The target is the transcriptional regulator MraZ from a Deltaproteobacteria bacterium.

Target sequence: MGNPAPANGMFRGNFEHVVDDKGRVAIPARFREALSGLHEERLVVTKFGHRGRRCLDAYPLGTWRRFERRILSKNRFHQRVIAFSNYYVGGAQECQLDGQGRILIPDDLRKYARLGRAAMFAGDIDKFRIWNTETWQEVFEKDEHFVLDNPELLAELEL

Starting nanobody (VHH), numbered sequentially along the chain: QVQLQESGGGLVQAGGSLRLSCAASGSIFSRLDLGWYRQAPGKQRELLASIRPDGITDYADSVKDRFTISRDNAKNTVYLQINSLKPEDTAVYYCNSRLIQDDGSIPRYWGQGTQVTVSS

The two are predicted to dock like this:
């Protein structure tokens, strides 16, 4: 089963939004539309990283619950499962959309991702990521160079 | 919506100074978050300095003791004073603005750029 269900609940696009002095940030309108299609007003936000750079993963609550059930199905005494769970599951925090479509990103997560006055929201199909904007630009340039330098990539990924 | 035009670039000897200017069109200048970037051939565009509507400034470590950003809301103009220039400062310098929208989005606007060339 390769492709997910129709577009409801899918996050696409990149959007830069301001983080206010209290750590609140408005969720991009396109992402709020996806959340509305899932009937979700809660997100789970946790730590993530790519190319050695820190960011945040953000999941609709239902999507997160499905992921948690997958973790529960693993051998939870296995050291790799414990380490991953401590990092990813233990650091996860639930965030509620307010009446203006904003969430408060907890201070420890803002510090982890080095969020400043602006954050970049990057869609990732059934979830999205929240990046420091300058960090995102560096990461995207490296990803772009990698993709452009590997013309066989689509065949390797069977796309 | 916002149009930006840089000026003040040119050829200068190492150790010299230039003052770059960026004029903005439109009545919303005092609400803009403004910045200066540069891009040398074959390199990434680099943020140098920024200035918020409330006057708070920020500088890249590489330029902090040599460059000064300022704004004049009456003239709808942001400036970058660039001192003690080195050949490695040779680049196209771009003015950038960000308008913080009511929905929290921050559309960016760019000028066409002005060339700064530093001879040794």
């Amino acid at each position: 089963m390769g492709n997910p269900a129709p577009a409801n609940g899918m996050f696409r696009g990149n959007f830069e939004h301001v983080v206010d002095d209290k750590g609140r940030v408005a969720i991009p309108a396109r992402f709020r539309e996806a959340l509305s299609g899932l009937h979700e007003e809660r997100l789970v936000v946790t730590k993530f990283g790519h190319r050695g750079r820190r960011c945040l993963d953000a999941y609709p609550l239902g999507t997160w619950r499905r992921f948690e059930r997958r973790i529960l199905s693993k051998n939870r005494f296995h050291q790799r499962v414990i380490a991953f769970s401590n990092y990813y599951v233990g650091g996860a925090q639930e965030c509620q959309l307010d009446g203006q479509g904003r969430i408060l990103i907890p201070d420890d997560l803002r510090k982890y991702a080095r969020l400043g006055r602006a954050a970049m929201f990057a869609g990732d199909i059934d979830k999205f990521r929240i990046w420091n904007t300058e960090t995102w630009q560096e990461v995207f340039e490296k990803d772009e160079h990698f993709v452009l330098d590997n013309p066989e990539l689509l065949a390797e990924l069977e796309l | 919506q916002v149009q930006l035009q840089e000026s003040g670039g040119g050829l200068v000897q190492a150790g010299g100074s230039l003052r770059l200017s960026c004029a903005a069109s439109g009545s919303i200048f005092s609400r803009l978050d403004l910045g200066w970037y540069r891009q040398a051939p074959g390199k990434q565009r680099e943020l140098l300095a920024s200035i918020r509507p409330d006057g708070i400034t920020d500088y890249a470590d590489s330029v902090k003791d040599r460059f000064t950003i300022s704004r004049d809301n009456a003239k709808n103009t942001v400036y970058l004073q660039i001192n003690s220039l080195k050949p490695e400062d040779t680049a196209v310098y771009y003015c950038n603005s960000r308008l913080i929208q009511d929905d929290g989005s921050i559309p960016r606007y760019w000028g066409q750029g002005t060339q700064v060339t530093v001879s040794s």

All structures and binding outcomes described here come from computation, and none has been measured.

With arginine 108 to glutamine in the binder's CDR3, the variant is predicted to underperform the running best, which is the starting design. The substitution replaces a positive charge with a shorter, neutral amide. Neither design is placed reliably on the target, so the decline cannot be traced to a contact, and Arg108 stays.

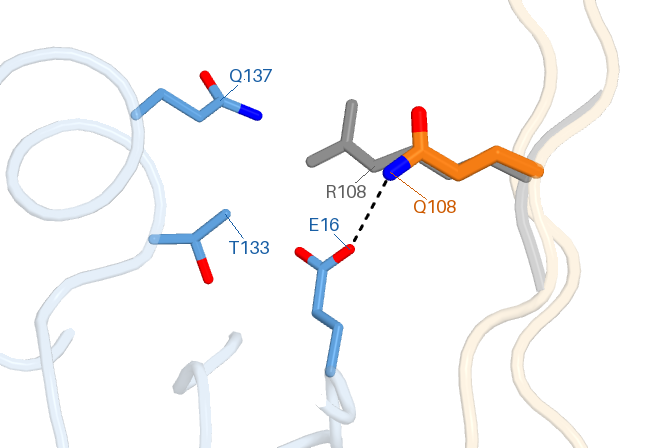
Arginine 108 to glutamine near target Glu16, Thr133 and Gln137, with the old side chain in gray, the new one in orange and target residues in blue. These views use one predicted model apiece and draw its polar contacts as dashes; some don't hold up in repeat predictions, and the text doesn't count them.

Should glycine 104 to leucine be made in CDR3, recognition of the target is expected to deteriorate. Leucine adds hydrophobic bulk and narrows the backbone conformations open to the loop. The binding mode is uncertain with either residue, leaving the cause unresolved. Gly104 is retained.

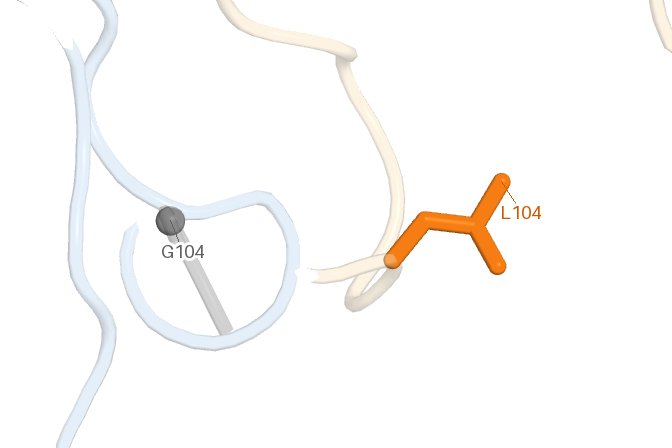
Glycine 104 to leucine, with the old binder laid onto the new pose and no target residue close enough to draw.

The arginine 98 to isoleucine variant appears to have lower predicted affinity than the running best. A long, charged CDR3 side chain becomes a branched hydrophobic one, but the binder still lacks a well-defined position on the target. No contact accounts for the result, and the substitution is dropped.

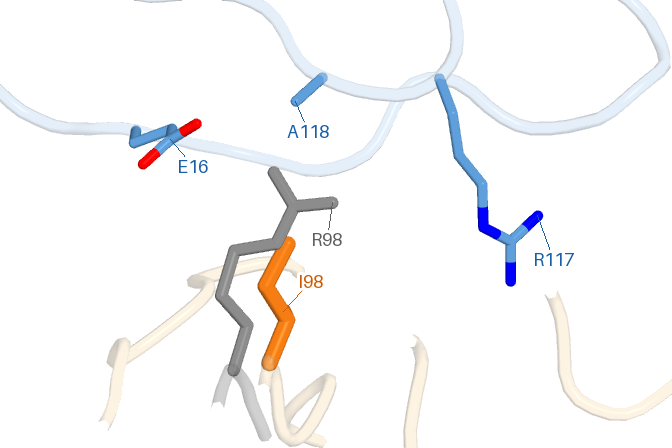
Arginine 98 to isoleucine, with target Glu16, Arg117 and Ala118.

Here serine 105 to tyrosine, also in CDR3, lowers predicted binding. The hydroxyl group now sits at the end of a large aromatic ring. Neither version docks convincingly enough to show why this is unfavorable, and the starting design remains the running best.

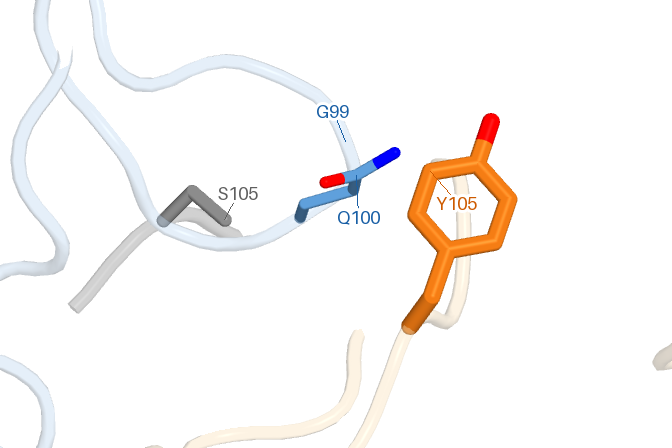
Serine 105 to tyrosine, with the old binder laid onto the new pose and target Gly99 and Gln100 drawn.

For aspartate 58 to glutamate in CDR2 together with arginine 98 to methionine in CDR3, predicted affinity is greatly improved. The previously uncertain complex now has a defined binding mode, although neither new residue does much at the interface: Glu58 has no persistent partner, and Met98 only grazes target Arg117. Removing a positive charge near that arginine might relieve repulsion, but isoleucine also removes the charge and fares worse, so this cannot be the whole explanation. Neither substitution is tested alone, and the gain belongs to the pair. Both are carried forward in the new running best.

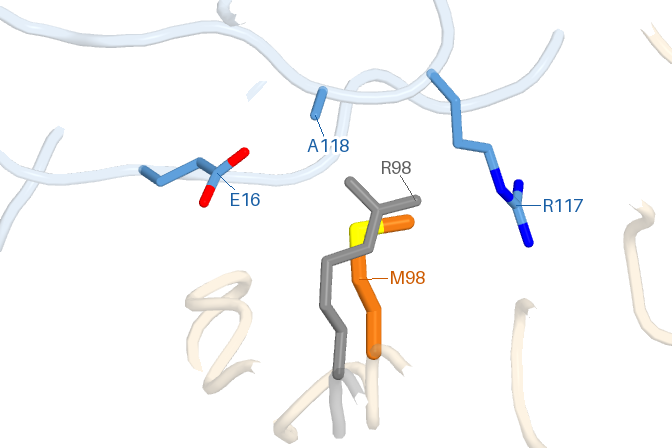
Arginine 98 to methionine, with target Glu16, Arg117 and Ala118.

The glycine 104 to asparagine variant is predicted to bind far more loosely than the running best. In the running best, binder Gly104 forms a backbone-to-backbone hydrogen bond with Val18, on a strand of the target. With asparagine, the complex can no longer be modelled with confidence. Glycine may allow a backbone shape or a close approach that this bond requires, and it is kept.

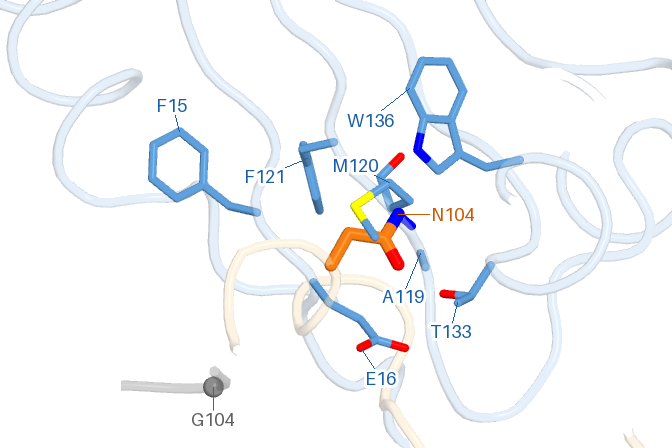
Glycine 104 to asparagine, with the variant laid onto the earlier design's pose and target Phe15, Glu16, Ala119, Met120, Phe121, Thr133 and Trp136 drawn.

Assessed with glycine 104 to tyrosine, the binder falls far below the running best in predicted binding. The defined arrangement, including the backbone hydrogen bond to target Val18, again gives way to an uncertain one. An aromatic ring serves no better than an amide, which suggests a constraint of space or backbone geometry. Gly104 stays.

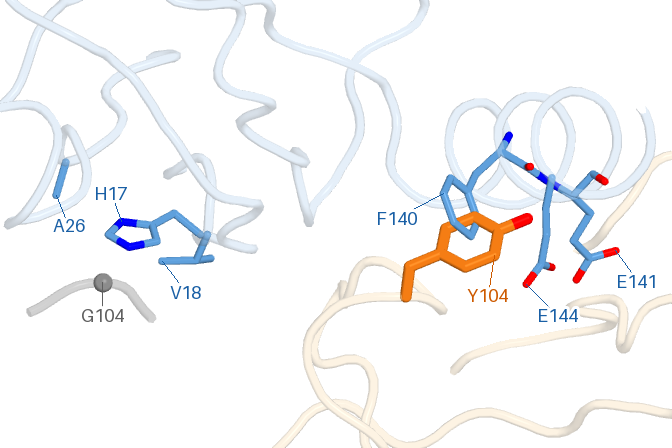
Glycine 104 to tyrosine, with the variant laid onto the earlier design's pose and target His17, Val18, Ala26, Phe140, Glu141 and Glu144 drawn.

If serine 105 to tyrosine is made in the current background, recognition is expected to deteriorate sharply. Binder Ser105 rests against target His17, whereas the tyrosine variant has no dependable placement. The ring is plausibly too large for a loop lying so close to the target strand. Tyrosine is unfavorable in both backgrounds, and serine is retained.

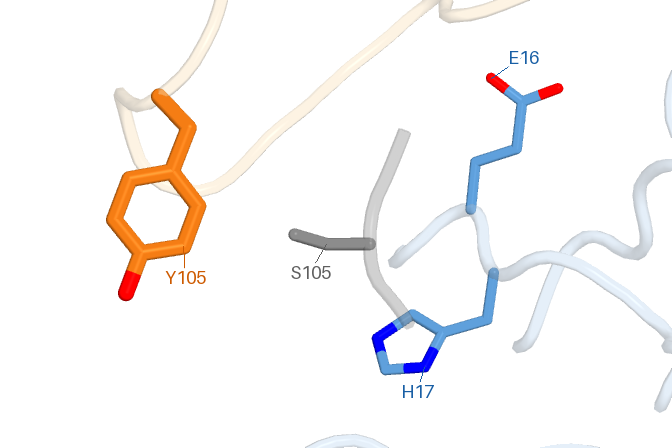
Serine 105 to tyrosine, with the variant laid onto the earlier design's pose and target Glu16 and His17 drawn.

For isoleucine 100 to threonine in CDR3, affinity is apparently lower than that of the running best, as modelled. Both side chains lie against target Val18, but threonine brings a hydroxyl group to this nonpolar neighbor, probably a poorer match. Elsewhere, binder Arg52 in CDR2 loses its packing against target Arg117, which may also contribute. The substitution is not kept.

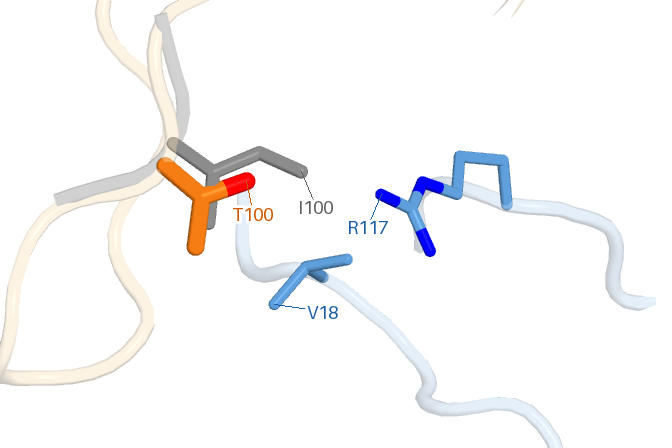
Isoleucine 100 to threonine, with target Val18 and Arg117.

Here isoleucine 100 to phenylalanine greatly lowers predicted binding. Isoleucine fits against target Val18, while phenylalanine leaves the binder's position in doubt. Since both are hydrophobic, the size and rigid shape of the ring are the likelier problem. The running best is unchanged.

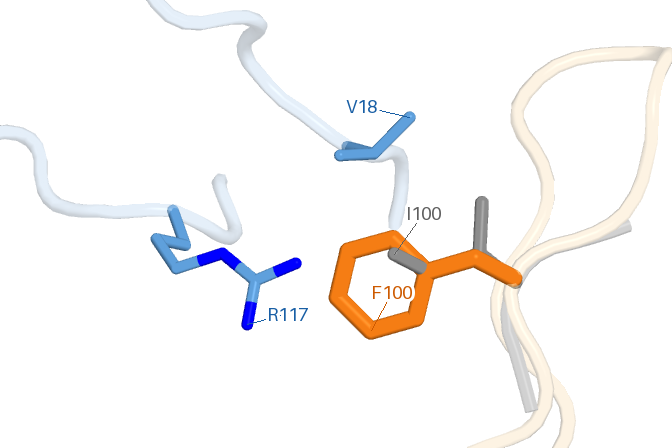
Isoleucine 100 to phenylalanine, with target Val18 and Arg117.

With glycine 104 to serine, predicted affinity is severely compromised. Even this small side chain unsettles the binding mode in which Gly104 hydrogen bonds to the backbone of target Val18. Leucine, asparagine, tyrosine and serine all fare worse than glycine, suggesting that the position needs glycine's conformational freedom or its lack of a side chain. Gly104 remains.

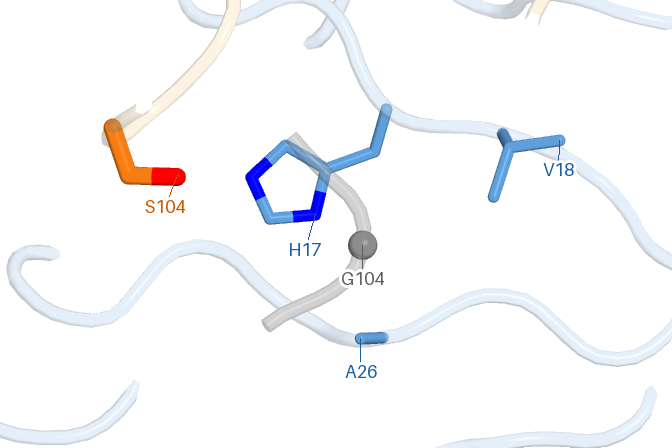
Glycine 104 to serine, with the variant laid onto the earlier design's pose and target His17, Val18 and Ala26 drawn.

The isoleucine 100 to valine variant is predicted to bind more tightly than the running best. Valine preserves the contact with target Val18 using one carbon fewer, so the contacts alone do not explain the gain. The series points to a compact, nonpolar site: threonine has a similar shape but is polar, phenylalanine is much larger, and isoleucine may be slightly too long. Val100 is carried forward.

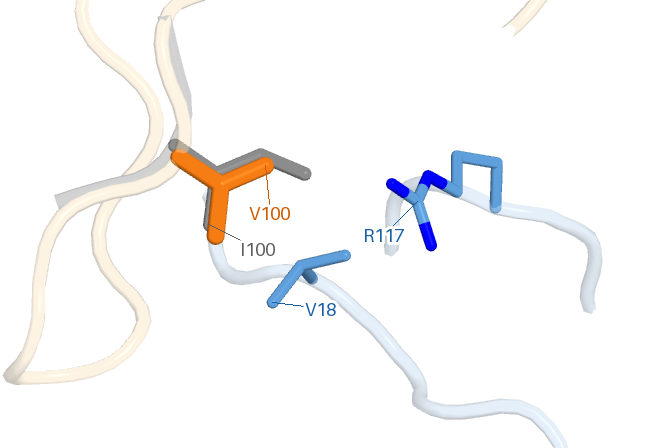
Isoleucine 100 to valine, with target Val18 and Arg117.

Assessed with proline 107 to glutamine in CDR3, the binder is predicted to outperform the running best. Neither residue engages the target consistently, so any benefit is probably indirect. Releasing proline's backbone constraint may help the neighboring binder residues Ile106 and Arg108 settle against the target. Gln107 joins the running best.

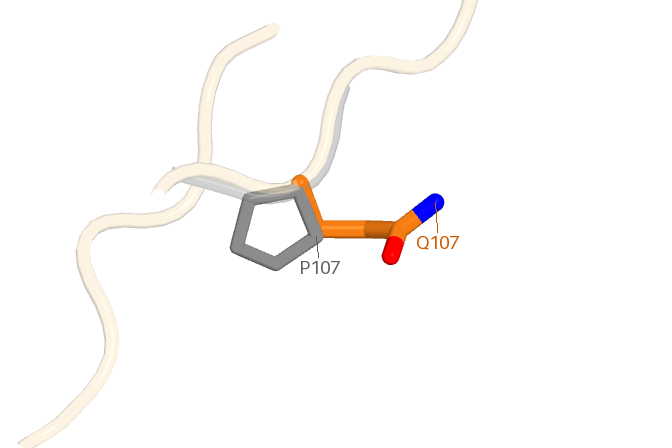
Proline 107 to glutamine, with no target residue close enough to draw.

Should arginine 108 to histidine be made, recognition is expected to deteriorate. Binder Arg108 lies against target Glu16 and forms a salt bridge with it. Histidine keeps the packing and offers a hydrogen bond, but it is shorter and mostly uncharged, and the salt bridge disappears. Framework Tyr37 of the binder also stops packing against target Glu134. A preference for a long cationic side chain here would fit the earlier glutamine result too, and Arg108 is retained.

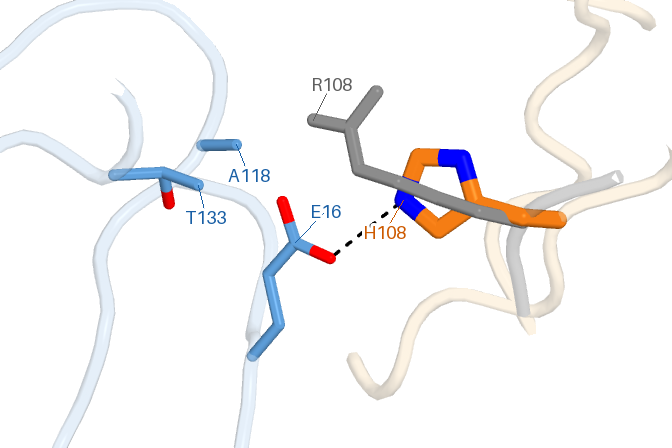
Arginine 108 to histidine, with target Glu16, Ala118 and Thr133.

The aspartate 103 to asparagine variant seems, by prediction, to have about the same affinity as the running best. Either CDR3 residue makes only marginal contact with target His17 and Ala26. The negative charge therefore appears to contribute little at this position. With no clear gain, Asp103 stays.

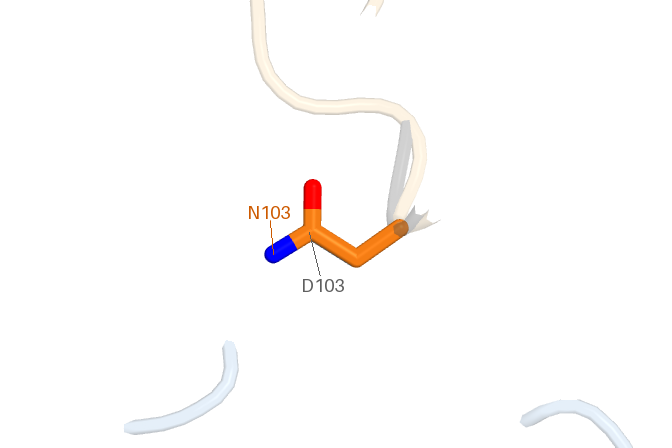
Aspartate 103 to asparagine, with no target residue close enough to draw.

Here aspartate 33 to tyrosine, in CDR1, lowers predicted binding by a large margin. Binder Asp33 forms a salt bridge with Arg117, in a target loop, whereas tyrosine merely lies against that arginine. Aromatic packing evidently does not make up for the charge pair, perhaps in part because binder Arg52 places another positive charge nearby. Asp33 is kept.

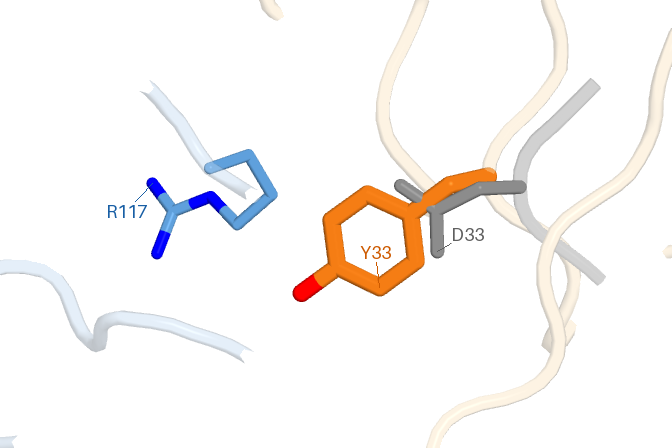
Aspartate 33 to tyrosine, with target Arg117.

The best design overall carries aspartate 58 to glutamate, arginine 98 to methionine, isoleucine 100 to valine and proline 107 to glutamine. It is predicted to bind far better than the starting design, and its interface is modelled with confidence.

Final sequence: QVQLQESGGGLVQAGGSLRLSCAASGSIFSRLDLGWYRQAPGKQRELLASIRPDGITEYADSVKDRFTISRDNAKNTVYLQINSLKPEDTAVYYCNSMLVQDDGSIQRYWGQGTQVTVSS

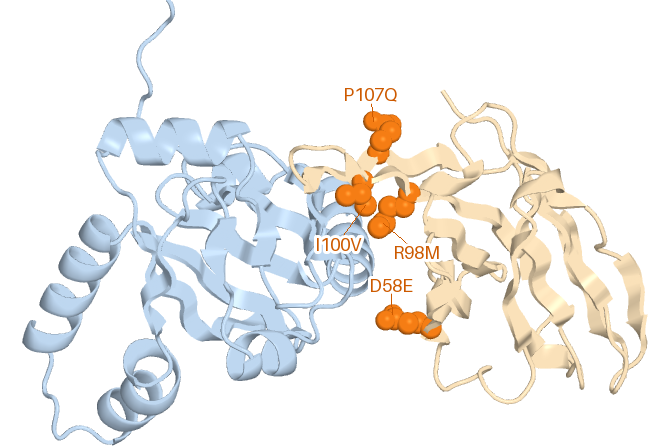
The final complex, with the target in pale blue, the binder in pale orange and the side chains that differ from the start as orange spheres.

Against this target, the predictions favor a CDR3 that lies closely along the strand from Glu16 to Val18. Binder Gly104 and Ile106 form backbone hydrogen bonds with target Val18 and Glu16, respectively, and Ile106 also packs against target Glu16, His17, Val18 and Ala118. The preferred binder residues around them are a compact hydrophobic valine at 100, against Val18, and a small serine at 105, against His17. Glutamine is preferred to proline at 107, and Glu58 and Met98 are supported as a pair.

The predictions also favor complementary charges, with binder Asp33 meeting target Arg117 and binder Arg108 meeting target Glu16. Binder Arg52 adds a salt bridge to target Asp21 and rests against Arg117 despite their like charges. The framework meets a target helix, with Tyr37 hydrogen bonding to Glu134, Tyr37 and Leu47 packing against that residue, and Gln44 lying against Glu138. These framework residues, like Arg52 and Ile106, are not tested by substitution. On the predicted evidence, a binder should avoid any side chain at 104, aromatic bulk at 100 or 105, a polar residue at 100, and loss of the charge at 33 or 108.